# Changing a minibinder against bacterial ferritin

The target is a bacterial ferritin: MFAKKMETALVHQIYEEMYSFYLYLAMAEYGTSEGMPGLRHWMQNQAMEELSHAIKFMNYIAEKGGKAELKALQAPPKSWKSAKNVFEEVLKHEQHITSCINNLVDVAISVKDHATVNFLNWFVAEQVEEEAAAQAVIDMVKLTGSAPGGMFMVDRELAARPAALNPLNPTPAA

The starting minibinder is: GRRRRLSAAERAEFEEEAAEALAEFIQELLDMQENGASWDEIFQFQQAFIAEQQEMDDEAEEQ

The predicted pose of the binder on its target:
């Protein structure tokens, strides 16, 4: 059903999305250890979204008659220099994922896999939102500068992120 | 911990076991969500998985 090159690239993307899940859960634990419940909450929500992305790829691969495979994950970092550094690393990581998604689109075009191009369009748009969300937190931290209580206020804003409804029921491909 | 050098065969076996654990974790999460587990229950389960994976990764890195 897939060109081999296309299937191989899509299966690798499962790993990238699962690593994102792993990374963001480690950042949630950092939030717990630093007494930042808002950071923990924000990161757990983000981790669940990344897991849903991995499942979305697995379901698509199976729907197209391919074989989705899970691979061992590389260990994420155990600590960060600061909450600001956490979000700088989030942005860097999301930019890496964006490059991965762009490469998948290029592969799909090269093998004339129009169904996969259409499937990937959801992720292209999602990455714009992912990068924007990370940048918004970085900007919020910058706005507070070194003001006393600034990071407490940032953490309250992070806590306000709505919890995902049915986080492991990814939207159907469309 | 103790430093240990893993052979290529030992590394492949460890990676396969890690992948199997990950698959089981995902399936249990799906089951928990289907059975109406609370957000806090899901979070605690995820954190237990991370702690277990950190333990396994630490053992694999010992040479």
């Amino acid at each position: 059903m897939f060109a081999k090159k296309m299937e191989t690239a899509l299966v690798h993307q499962i790993y990238e999305e699962m690593y994102s899940f792993y990374l963001y859960l480690a950042m949630a634990e950092y939030g717990t250890s630093e007494g930042m419940p808002g950071l923990r909450h924000w990161m757990q929500n983000q981790a669940m979204e990344e897991l849903s992305h991995a499942i979305k790829f697995m379901n698509y691969i199976a729907e197209k008659g391919g074989k989705a495979e899970l691979k061992a994950l590389q260990a994420p970092p155990k600590s960060w220099k600061s909450a600001k550094n956490v979000f700088e690393e989030v942005l860097k990581h999301e930019q890496h994922i964006t490059s991965c998604i762009n490469n998948l689109v290029d592969v799909a075009i090269s093998v004339k896999d129009h169904a996969t191009v259409n499937f990937l369009n959801w992720f292209v748009a999602e990455q714009v939102e992912e990068e924007a969300a990370a940048q918004a937190v970085i900007d919020m931290v910058k706005l507070t500068g070194s003001a006393p209580g600034g990071m407490f206020m940032v953490d309250r804003e992070l806590a306000a992120r709505p919890a995902a409804l049915n986080p492991l029921n990814p939207t159907p491909a469309a | 911990g103790r430093r240990r050098r893993l052979s290529a065969a030992e590394r492949a076996e460890f990676e396969e076991e890690a992948a199997e654990a990950l698959a089981e974790f995902i399936q249990e999460l799906l089951d928990m969500q289907e059975n109406g587990a609370s957000w806090d229950e899901i979070f605690q389960f995820q954190q237990a998985f991370i702690a277990e994976q950190q333990e396994m990764d630490d053992e694999a890195e010992e040479q």

Every structure and outcome here comes from computer prediction, with nothing measured in a laboratory.

## Leu22 to Gln and Gln54 to Asp

The starting design, our first incumbent, has no reliable pose on ferritin, so these residues have no known partners. Suppose someone swaps Leu22 to Gln in its first helix and Gln54 to Asp in its second. Is that an upgrade for predicted binding?

No, a downgrade. The mutant also fails to settle, leaving no contacts to explain why.

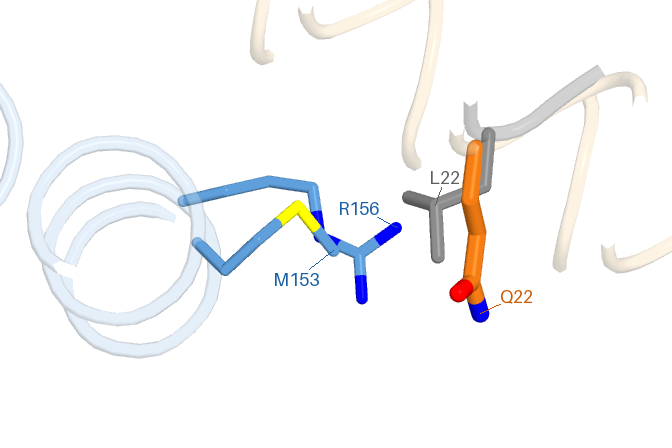
Leu22 to Gln by target Met153 and Arg156, with the old binder overlaid on the new pose, the old side chain gray, the new one orange and target residues blue. Here and below, any dashes link polar atoms that lie close in one sampled model; some don't hold up in repeat predictions, and the text doesn't count them.

## Leu22 to Gln and Asp57 to Asn

Would changing the binder's Leu22 to Gln and, in the second helix, Asp57 to Asn hurt its predicted grip?

Yes, it is expected to weaken. Both new side chains are neutral amides, but with the pose still uncertain, neither can be assigned a partner.

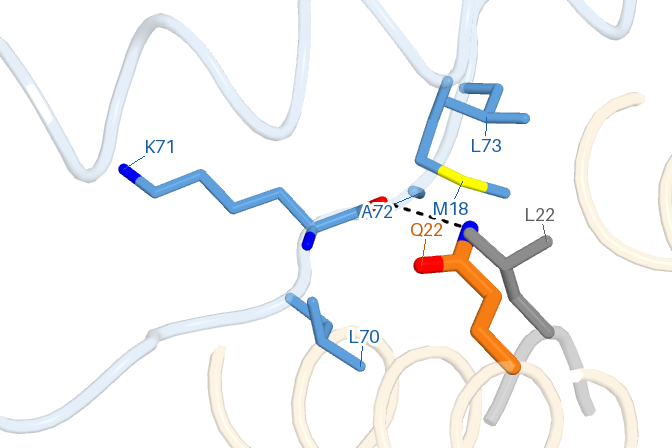
Leu22 to Gln with target Met18 and Leu70 through Leu73.

## Leu22 to Ile and Ile42 to Gln

Can you judge whether Leu22 to Ile, with Ile42 to Gln in the second helix, makes a better or worse binder?

A worse one, by prediction. One change reshapes a hydrophobic side chain and the other makes one polar, yet no dependable pose emerges.

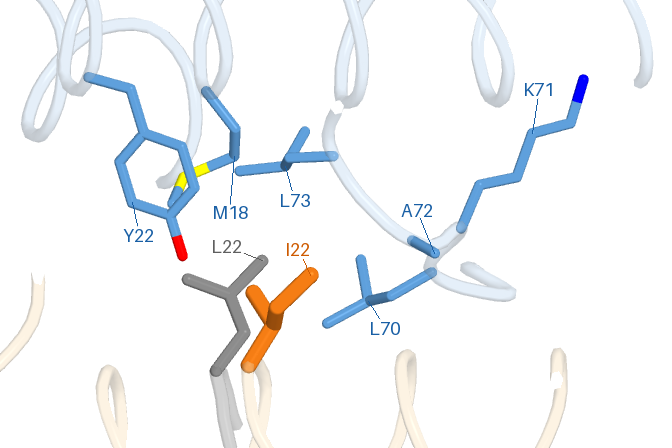
Leu22 to Ile with target Met18, Tyr22 and Leu70 through Leu73.

## Leu30 to Ile and Phe43 to Ser

Suppose the binder takes Leu30 to Ile in the first helix and Phe43 to Ser in the second. Is that an upgrade?

No, a predicted downgrade. Serine gives up a large ring that could bury surface, though without a trustworthy pose this reason is a guess.

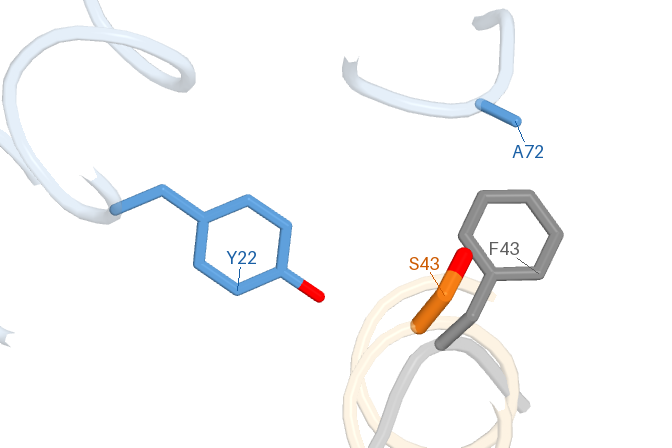
Phe43 to Ser by target Tyr22 and Ala72, with the old binder overlaid on the new pose.

## Glu15 to Ile and Ile42 to Leu

Would Glu15 to Ile in the binder's first helix, together with Ile42 to Leu, hurt its grip?

Yes, modelled binding weakens. Trading a charge for hydrophobic surface brings no settled placement, and the cause of the decline is unclear.

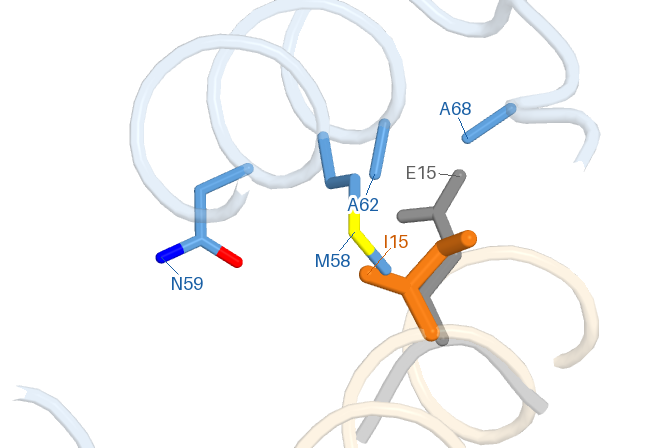
Glu15 to Ile by target Met58, Asn59, Ala62 and Ala68, with the old binder overlaid on the new pose.

## Ala19 to Asp, Leu22 to Trp, Phe25 to Ile and Phe43 to Asn

Do Ala19 to Asp, Leu22 to Trp and Phe25 to Ile in the first helix, plus Phe43 to Asn, make a better or worse binder?

A worse one, as computed. The pose remains unresolved, and the four changes cannot be separated.

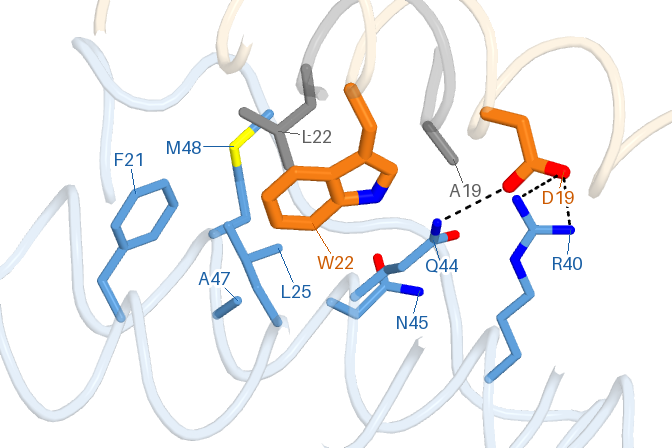
Leu22 to Trp and Ala19 to Asp by target Phe21, Leu25, Gln44 and Met48, with the old binder overlaid on the new pose.

## Phe43 to Tyr and Gln47 to Arg

Suppose someone swaps Phe43 to Tyr and Gln47 to Arg, one turn apart in the second helix of the still unplaced starting design. Is that an upgrade?

Yes, a predicted upgrade, and this mutant becomes the incumbent, now with a defined pose. Binder Tyr43 hydrogen-bonds to the target's Glu29, Thr32 and Ala28 backbone, and lies against its Arg40 and Gln44. Binder Arg47 forms a salt bridge with the same Glu29. A hydroxyl and a positive charge converging on one carboxylate plausibly fix the helix in place, though neither change is tested alone.

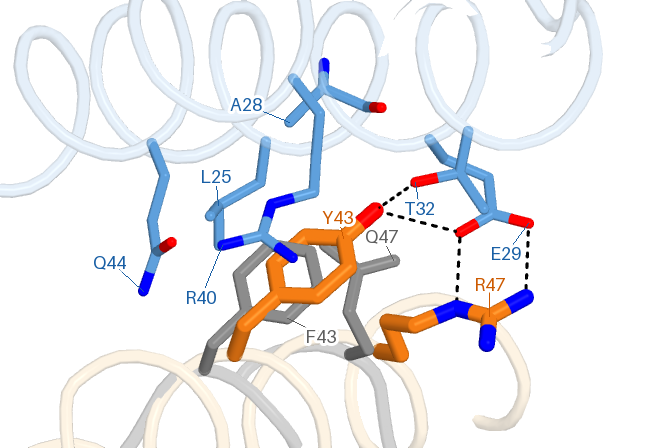
Phe43 to Tyr and Gln47 to Arg with target Ala28, Glu29, Thr32, Arg40 and Gln44.

## Gln33 to Ser and Asp57 to Tyr

Binder Gln33, in the first helix, hydrogen-bonds to the target's Leu165 backbone and touches its Asn166 and Pro167. Binder Asp57 rests on target Ala75. Would Gln33 to Ser and Asp57 to Tyr hurt the grip?

Yes, predicted binding weakens. Ser33 bonds to target Asn166 and touches Leu168, while Tyr57 keeps Ala75 and bonds to the target's Leu73 backbone. However, binder Ile26 loses target Leu51, and binder Leu29 loses target Phe21 and Met48. The new bonds apparently fail to repay that hydrophobic packing.

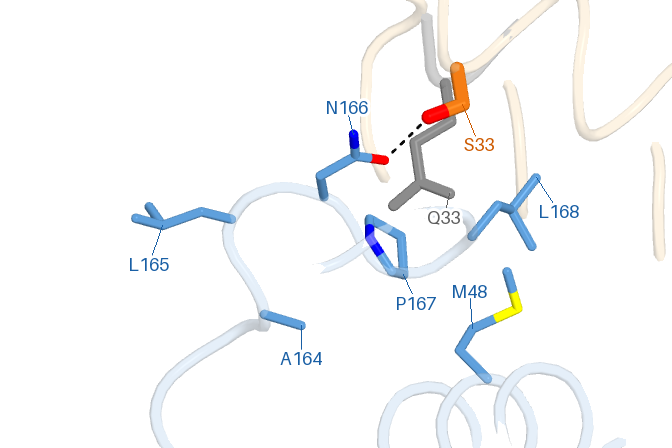
Gln33 to Ser with target Met48 and Ala164 through Leu168.

## Leu22 to Gln and Asp57 to Asn, with Tyr43 and Arg47 present

Binder Leu22 sits against target Met18 and Leu73, and Asp57 against target Ala75. Do Leu22 to Gln and Asp57 to Asn now make a better or worse binder?

A better one, by prediction, and both changes stay. Gln22 keeps the old partners, adds target Leu70 and hydrogen-bonds to the target's Lys71 backbone. Asn57 only grazes target Tyr22, Leu73 and Ala75. Nearby, binder Phe14 and Glu15 reach target Ala72, though some packing is lost elsewhere.

Glutamine seems suited to this loop, packing with its stem and bonding with its tip. The same pair fares worse on the starting design, so its value probably depends on an already anchored pose.

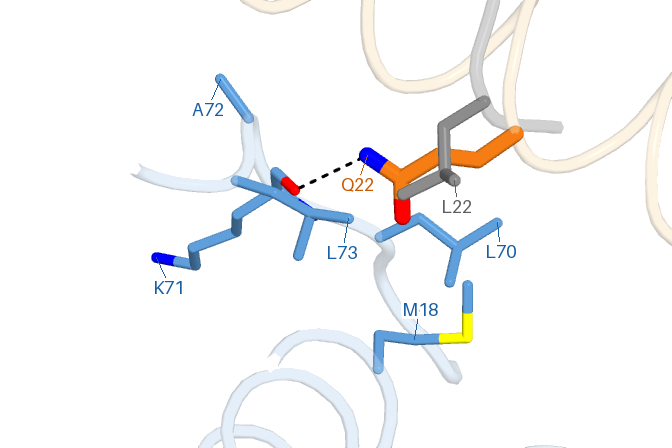
Leu22 to Gln with target Met18 and Leu70 through Leu73.

## Phe25 to Tyr and Tyr43 to Lys

Binder Phe25 meets target Phe21, while Tyr43 bonds to target Glu29 and Thr32 and leans on Arg40 and Gln44. Suppose we swap Phe25 to Tyr and Tyr43 to Lys. An upgrade?

No, a steep predicted downgrade, with no reliable pose left. Lysine could pair with target Glu29, but it lacks the ring and brings positive charge near target Arg40. The added hydroxyl at binder position 25 may also suit its hydrophobic surroundings poorly.

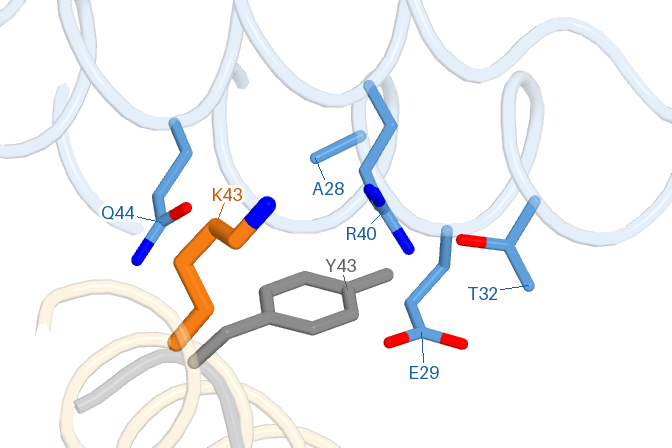
Tyr43 to Lys, overlaid on the earlier pose, with target Glu29, Thr32, Arg40 and Gln44.

## Trp39 to Phe and Ile42 to Leu

In the second helix, binder Trp39 touches target Gln44, Asn45, Met48, Ala163 and Pro167, and its backbone bonds to Gln44. Binder Ile42 also touches Met48. Would Trp39 to Phe and Ile42 to Leu hurt the grip?

No, it is predicted to improve, giving a new incumbent. Phe39 keeps the packing except for Ala163 but drops the bond, and Leu42 keeps Met48. Binder Phe25, Ile26 and Leu30 gain target Leu51, Met58 and Ile55, respectively. Losses include binder Ile26's contact with target Leu51 and Tyr43's bond to target Thr32. Perhaps the smaller ring and reshaped neighbor let the first helix seat better.

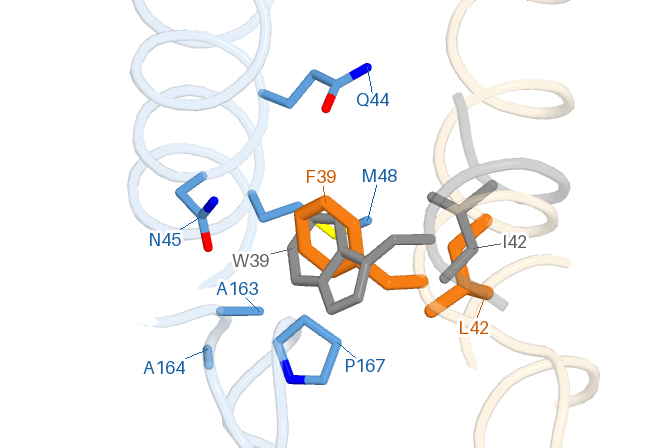
Trp39 to Phe and Ile42 to Leu with target Gln44, Asn45, Met48, Ala163 and Pro167.

## Glu15 to Arg and Ile50 to Ala

Binder Glu15 bonds to the target's Ala72 backbone. Ile50, in the second helix, covers target Phe21, Tyr22 and Leu25. Do Glu15 to Arg and Ile50 to Ala make a better or worse binder?

A far worse one, as modelled, and the pose becomes uncertain. Alanine is probably too small to cover that hydrophobic patch, although the charge reversal may contribute.

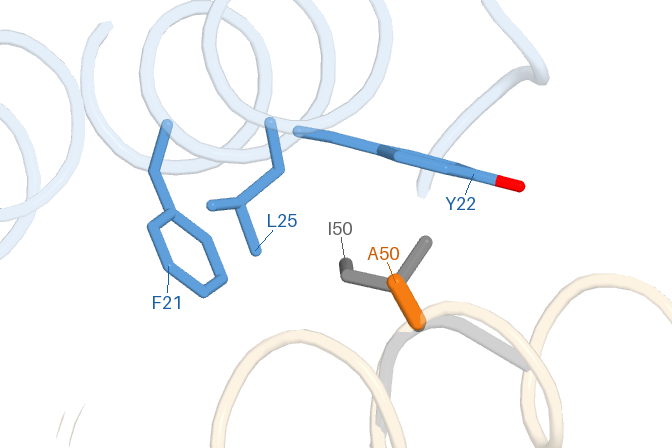
Ile50 to Ala, overlaid on the earlier pose, with target Phe21, Tyr22 and Leu25.

## Leu29 to Val, Gln46 to Glu, Ile50 to Thr and Asp58 to Ser

Binder Leu29 touches target Leu168, Gln46 touches target Phe21 and Met48, Ile50 covers its patch, and Asp58 brushes target Lys78. Suppose they become Val, Glu, Thr and Ser, respectively. An upgrade?

No, a large predicted downgrade, without a dependable pose. Placing a charge and a small polar side chain beside target Phe21 is a plausible cause, but the other changes could share the blame.

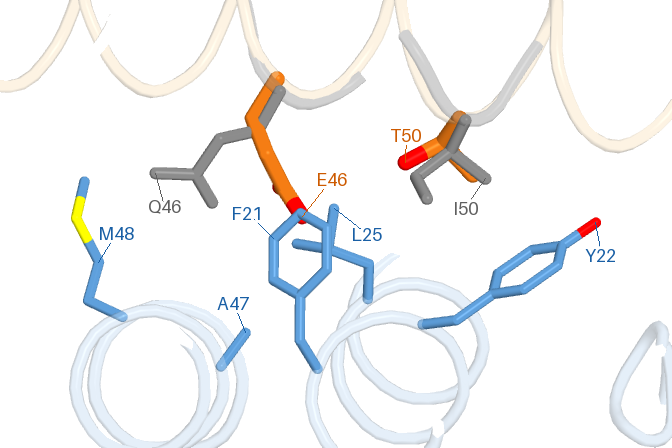
Gln46 to Glu and Ile50 to Thr, overlaid on the earlier pose, with target Phe21, Tyr22, Leu25 and Met48.

## Gln46 to Ala and Ile50 to Met

Binder Gln46 and Ile50 flank target Phe21, the first also touching Met48 and the second Tyr22 and Leu25. Would Gln46 to Ala and Ile50 to Met hurt the grip?

No, predicted binding holds about steady, and the incumbent stays. Ala46 keeps only Phe21, while Met50 covers the whole patch and reaches target Leu73. Binder Gln22 loses target Met18 and Leu73. Gains and losses may cancel, and methionine appears bulky enough for this site.

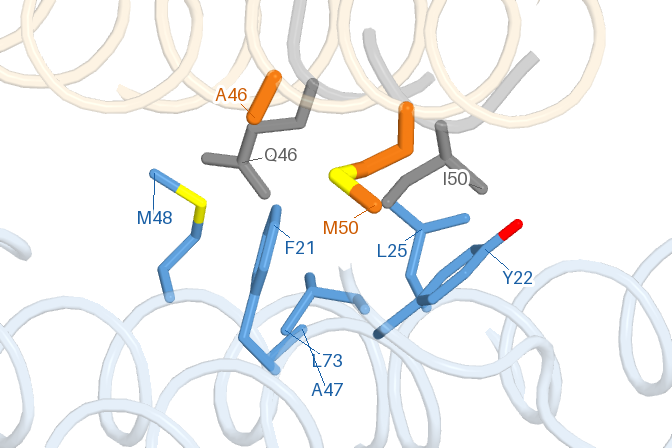
Ile50 to Met and Gln46 to Ala with target Phe21, Tyr22, Leu25, Met48 and Leu73.

## Leu29 to Ala, Phe49 to Met, Gln53 to Ala and Gln54 to His

Binder Leu29, Phe49, Gln53 and Gln54 touch target Leu168, Phe21, Tyr22 and Lys78, respectively. Does changing them to Ala, Met, Ala and His make a better or worse binder?

A much worse one, by prediction, with no settled pose. Shortening side chains and removing a ring likely thins the packing at several sites, though no single culprit can be named.

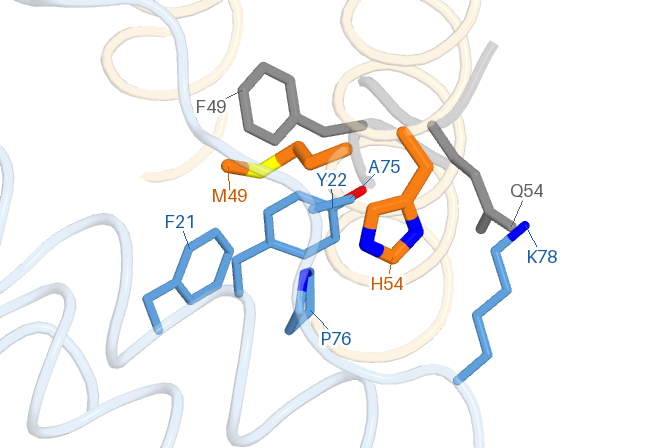
Gln54 to His and Phe49 to Met, overlaid on the earlier pose, with target Phe21, Tyr22, Ala75 and Lys78.

## Phe14 to Leu, Glu15 to Lys, Ile50 to Met and Ala60 to Leu

Binder Phe14 and Glu15 both contact target Ala72, Ile50 covers target Phe21, Tyr22 and Leu25, and Ala60 has no lasting partner. Suppose they become Leu, Lys, Met and Leu, respectively. An upgrade?

Yes, a predicted upgrade, and all four carry forward. Neither leucine holds onto the target, and Lys15 rests against Ala72 without the hydrogen bond. Met50 spans target Tyr22, Leu25 and Glu29. Binder Gln46 gains target Leu25, and the backbone of Gln54 bonds to target Tyr22. Flexible methionine may let the second helix nestle closer, but it brings no net gain alongside Ala46, so the credit remains shared.

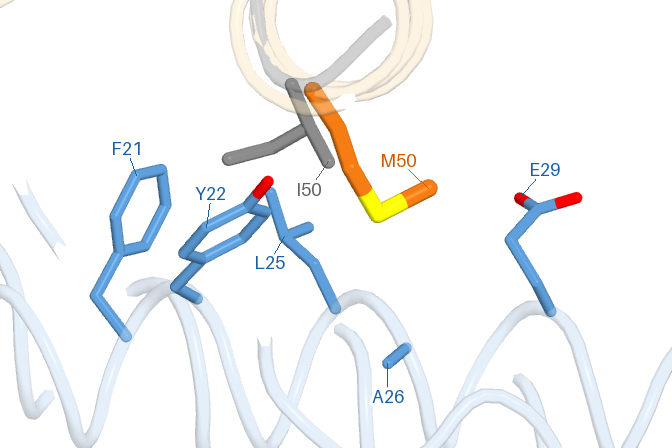
Ile50 to Met with target Phe21, Tyr22, Leu25, Ala26 and Glu29.

## Glu34 to Ala and Gln54 to Asp

Binder Glu34, in the first helix, has no steady partner, while Gln54 bonds through its backbone to target Tyr22. Would Glu34 to Ala and Gln54 to Asp hurt the grip?

Yes, predicted binding weakens sharply. Neither new residue holds a target contact. Binder Leu30 also loses target Leu168, and Gln33 its bond to target Asn166. Since the bond to Tyr22 uses the backbone, its loss suggests a shifted helix or pose.

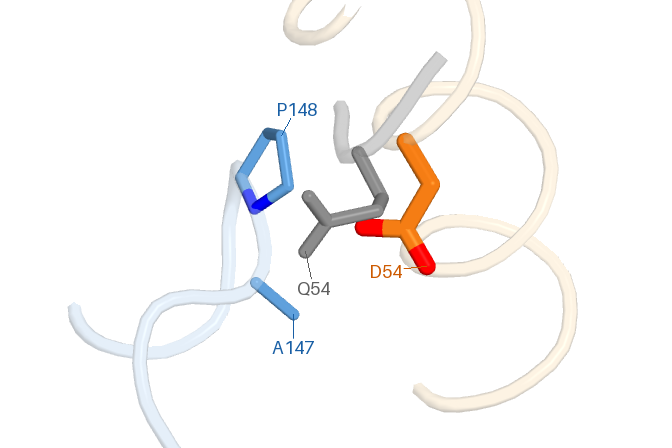
Gln54 to Asp by target Ala147 and Pro148, with the old binder overlaid on the new pose.

## Gln27 to Arg and Gln54 to Asp

Binder Gln27, in the first helix, also lacks a steady partner, and Gln54 has its backbone bond to target Tyr22. Do Gln27 to Arg and Gln54 to Asp make a better or worse binder?

A far worse one, as computed. Neither new residue engages the target. Binder Gln22 loses target Leu70, Phe39 loses target Met48, and Asp58 loses its salt bridge to target Lys78. Asp54, shared with the previous mutant, is the likely cause, though never tested alone. Aspartate favors helices less than glutamine and may repel binder Asp58, one turn away.

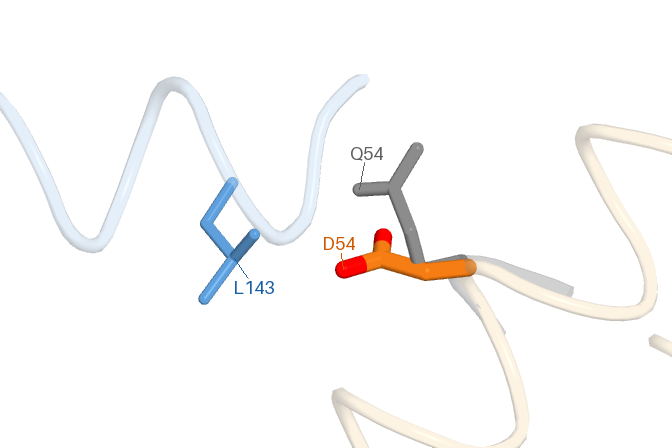
Gln54 to Asp by target Leu143, with the old binder overlaid on the new pose.

## What this ferritin wants from a binder

The best design carries Leu14, Lys15, Gln22, Phe39, Leu42, Tyr43, Arg47, Met50, Asn57 and Leu60. It has a confidently modelled interface and is predicted to bind far better than the start.

Its sequence is: GRRRRLSAAERAELKEEAAEAQAEFIQELLDMQENGASFDELYQFQRAFMAEQQEMNDELEEQ

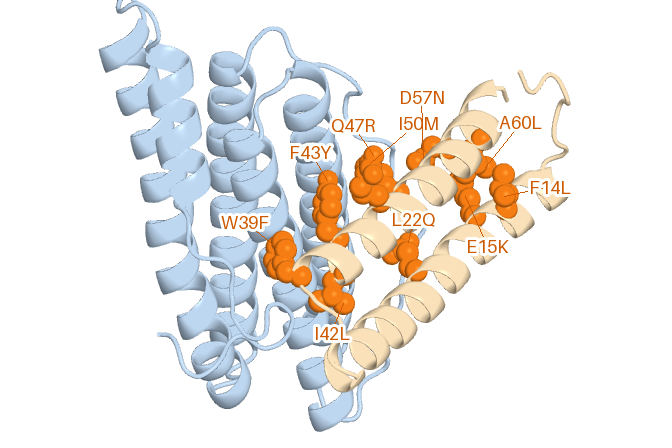
The whole final complex, with ferritin pale blue, the binder pale orange and side chains that differ from the start as orange spheres.

The predictions favor a polar anchor at target Glu29, supplied by binder Tyr43 and Arg47, beside broad hydrophobic packing. Binder position 50 suits a sizeable nonpolar side chain, Met or Ile, over target Tyr22 and Leu25. Binder Phe25, Gln46 and Phe49 surround target Phe21, while Phe39 and Leu42 cover target Met48. Binder Ile26, Leu29 and Leu30 supply aliphatic packing across target Met18, Ile55, Met58 and Leu168.

Along the target's loops, the predictions favor amides that both pack and hydrogen-bond: binder Gln22 at the Lys71 backbone, Gln33 at Asn166 and Asn57 at the Leu73 backbone. Binder Asp58 adds a salt bridge to target Lys78.

They disfavor mutants that shrink binder positions 29 or 50, remove the ring at 43, or put aspartate at 54, though each warning rests on combined changes. Extra hydrogen bonds also seem a poor trade when they cost hydrophobic packing.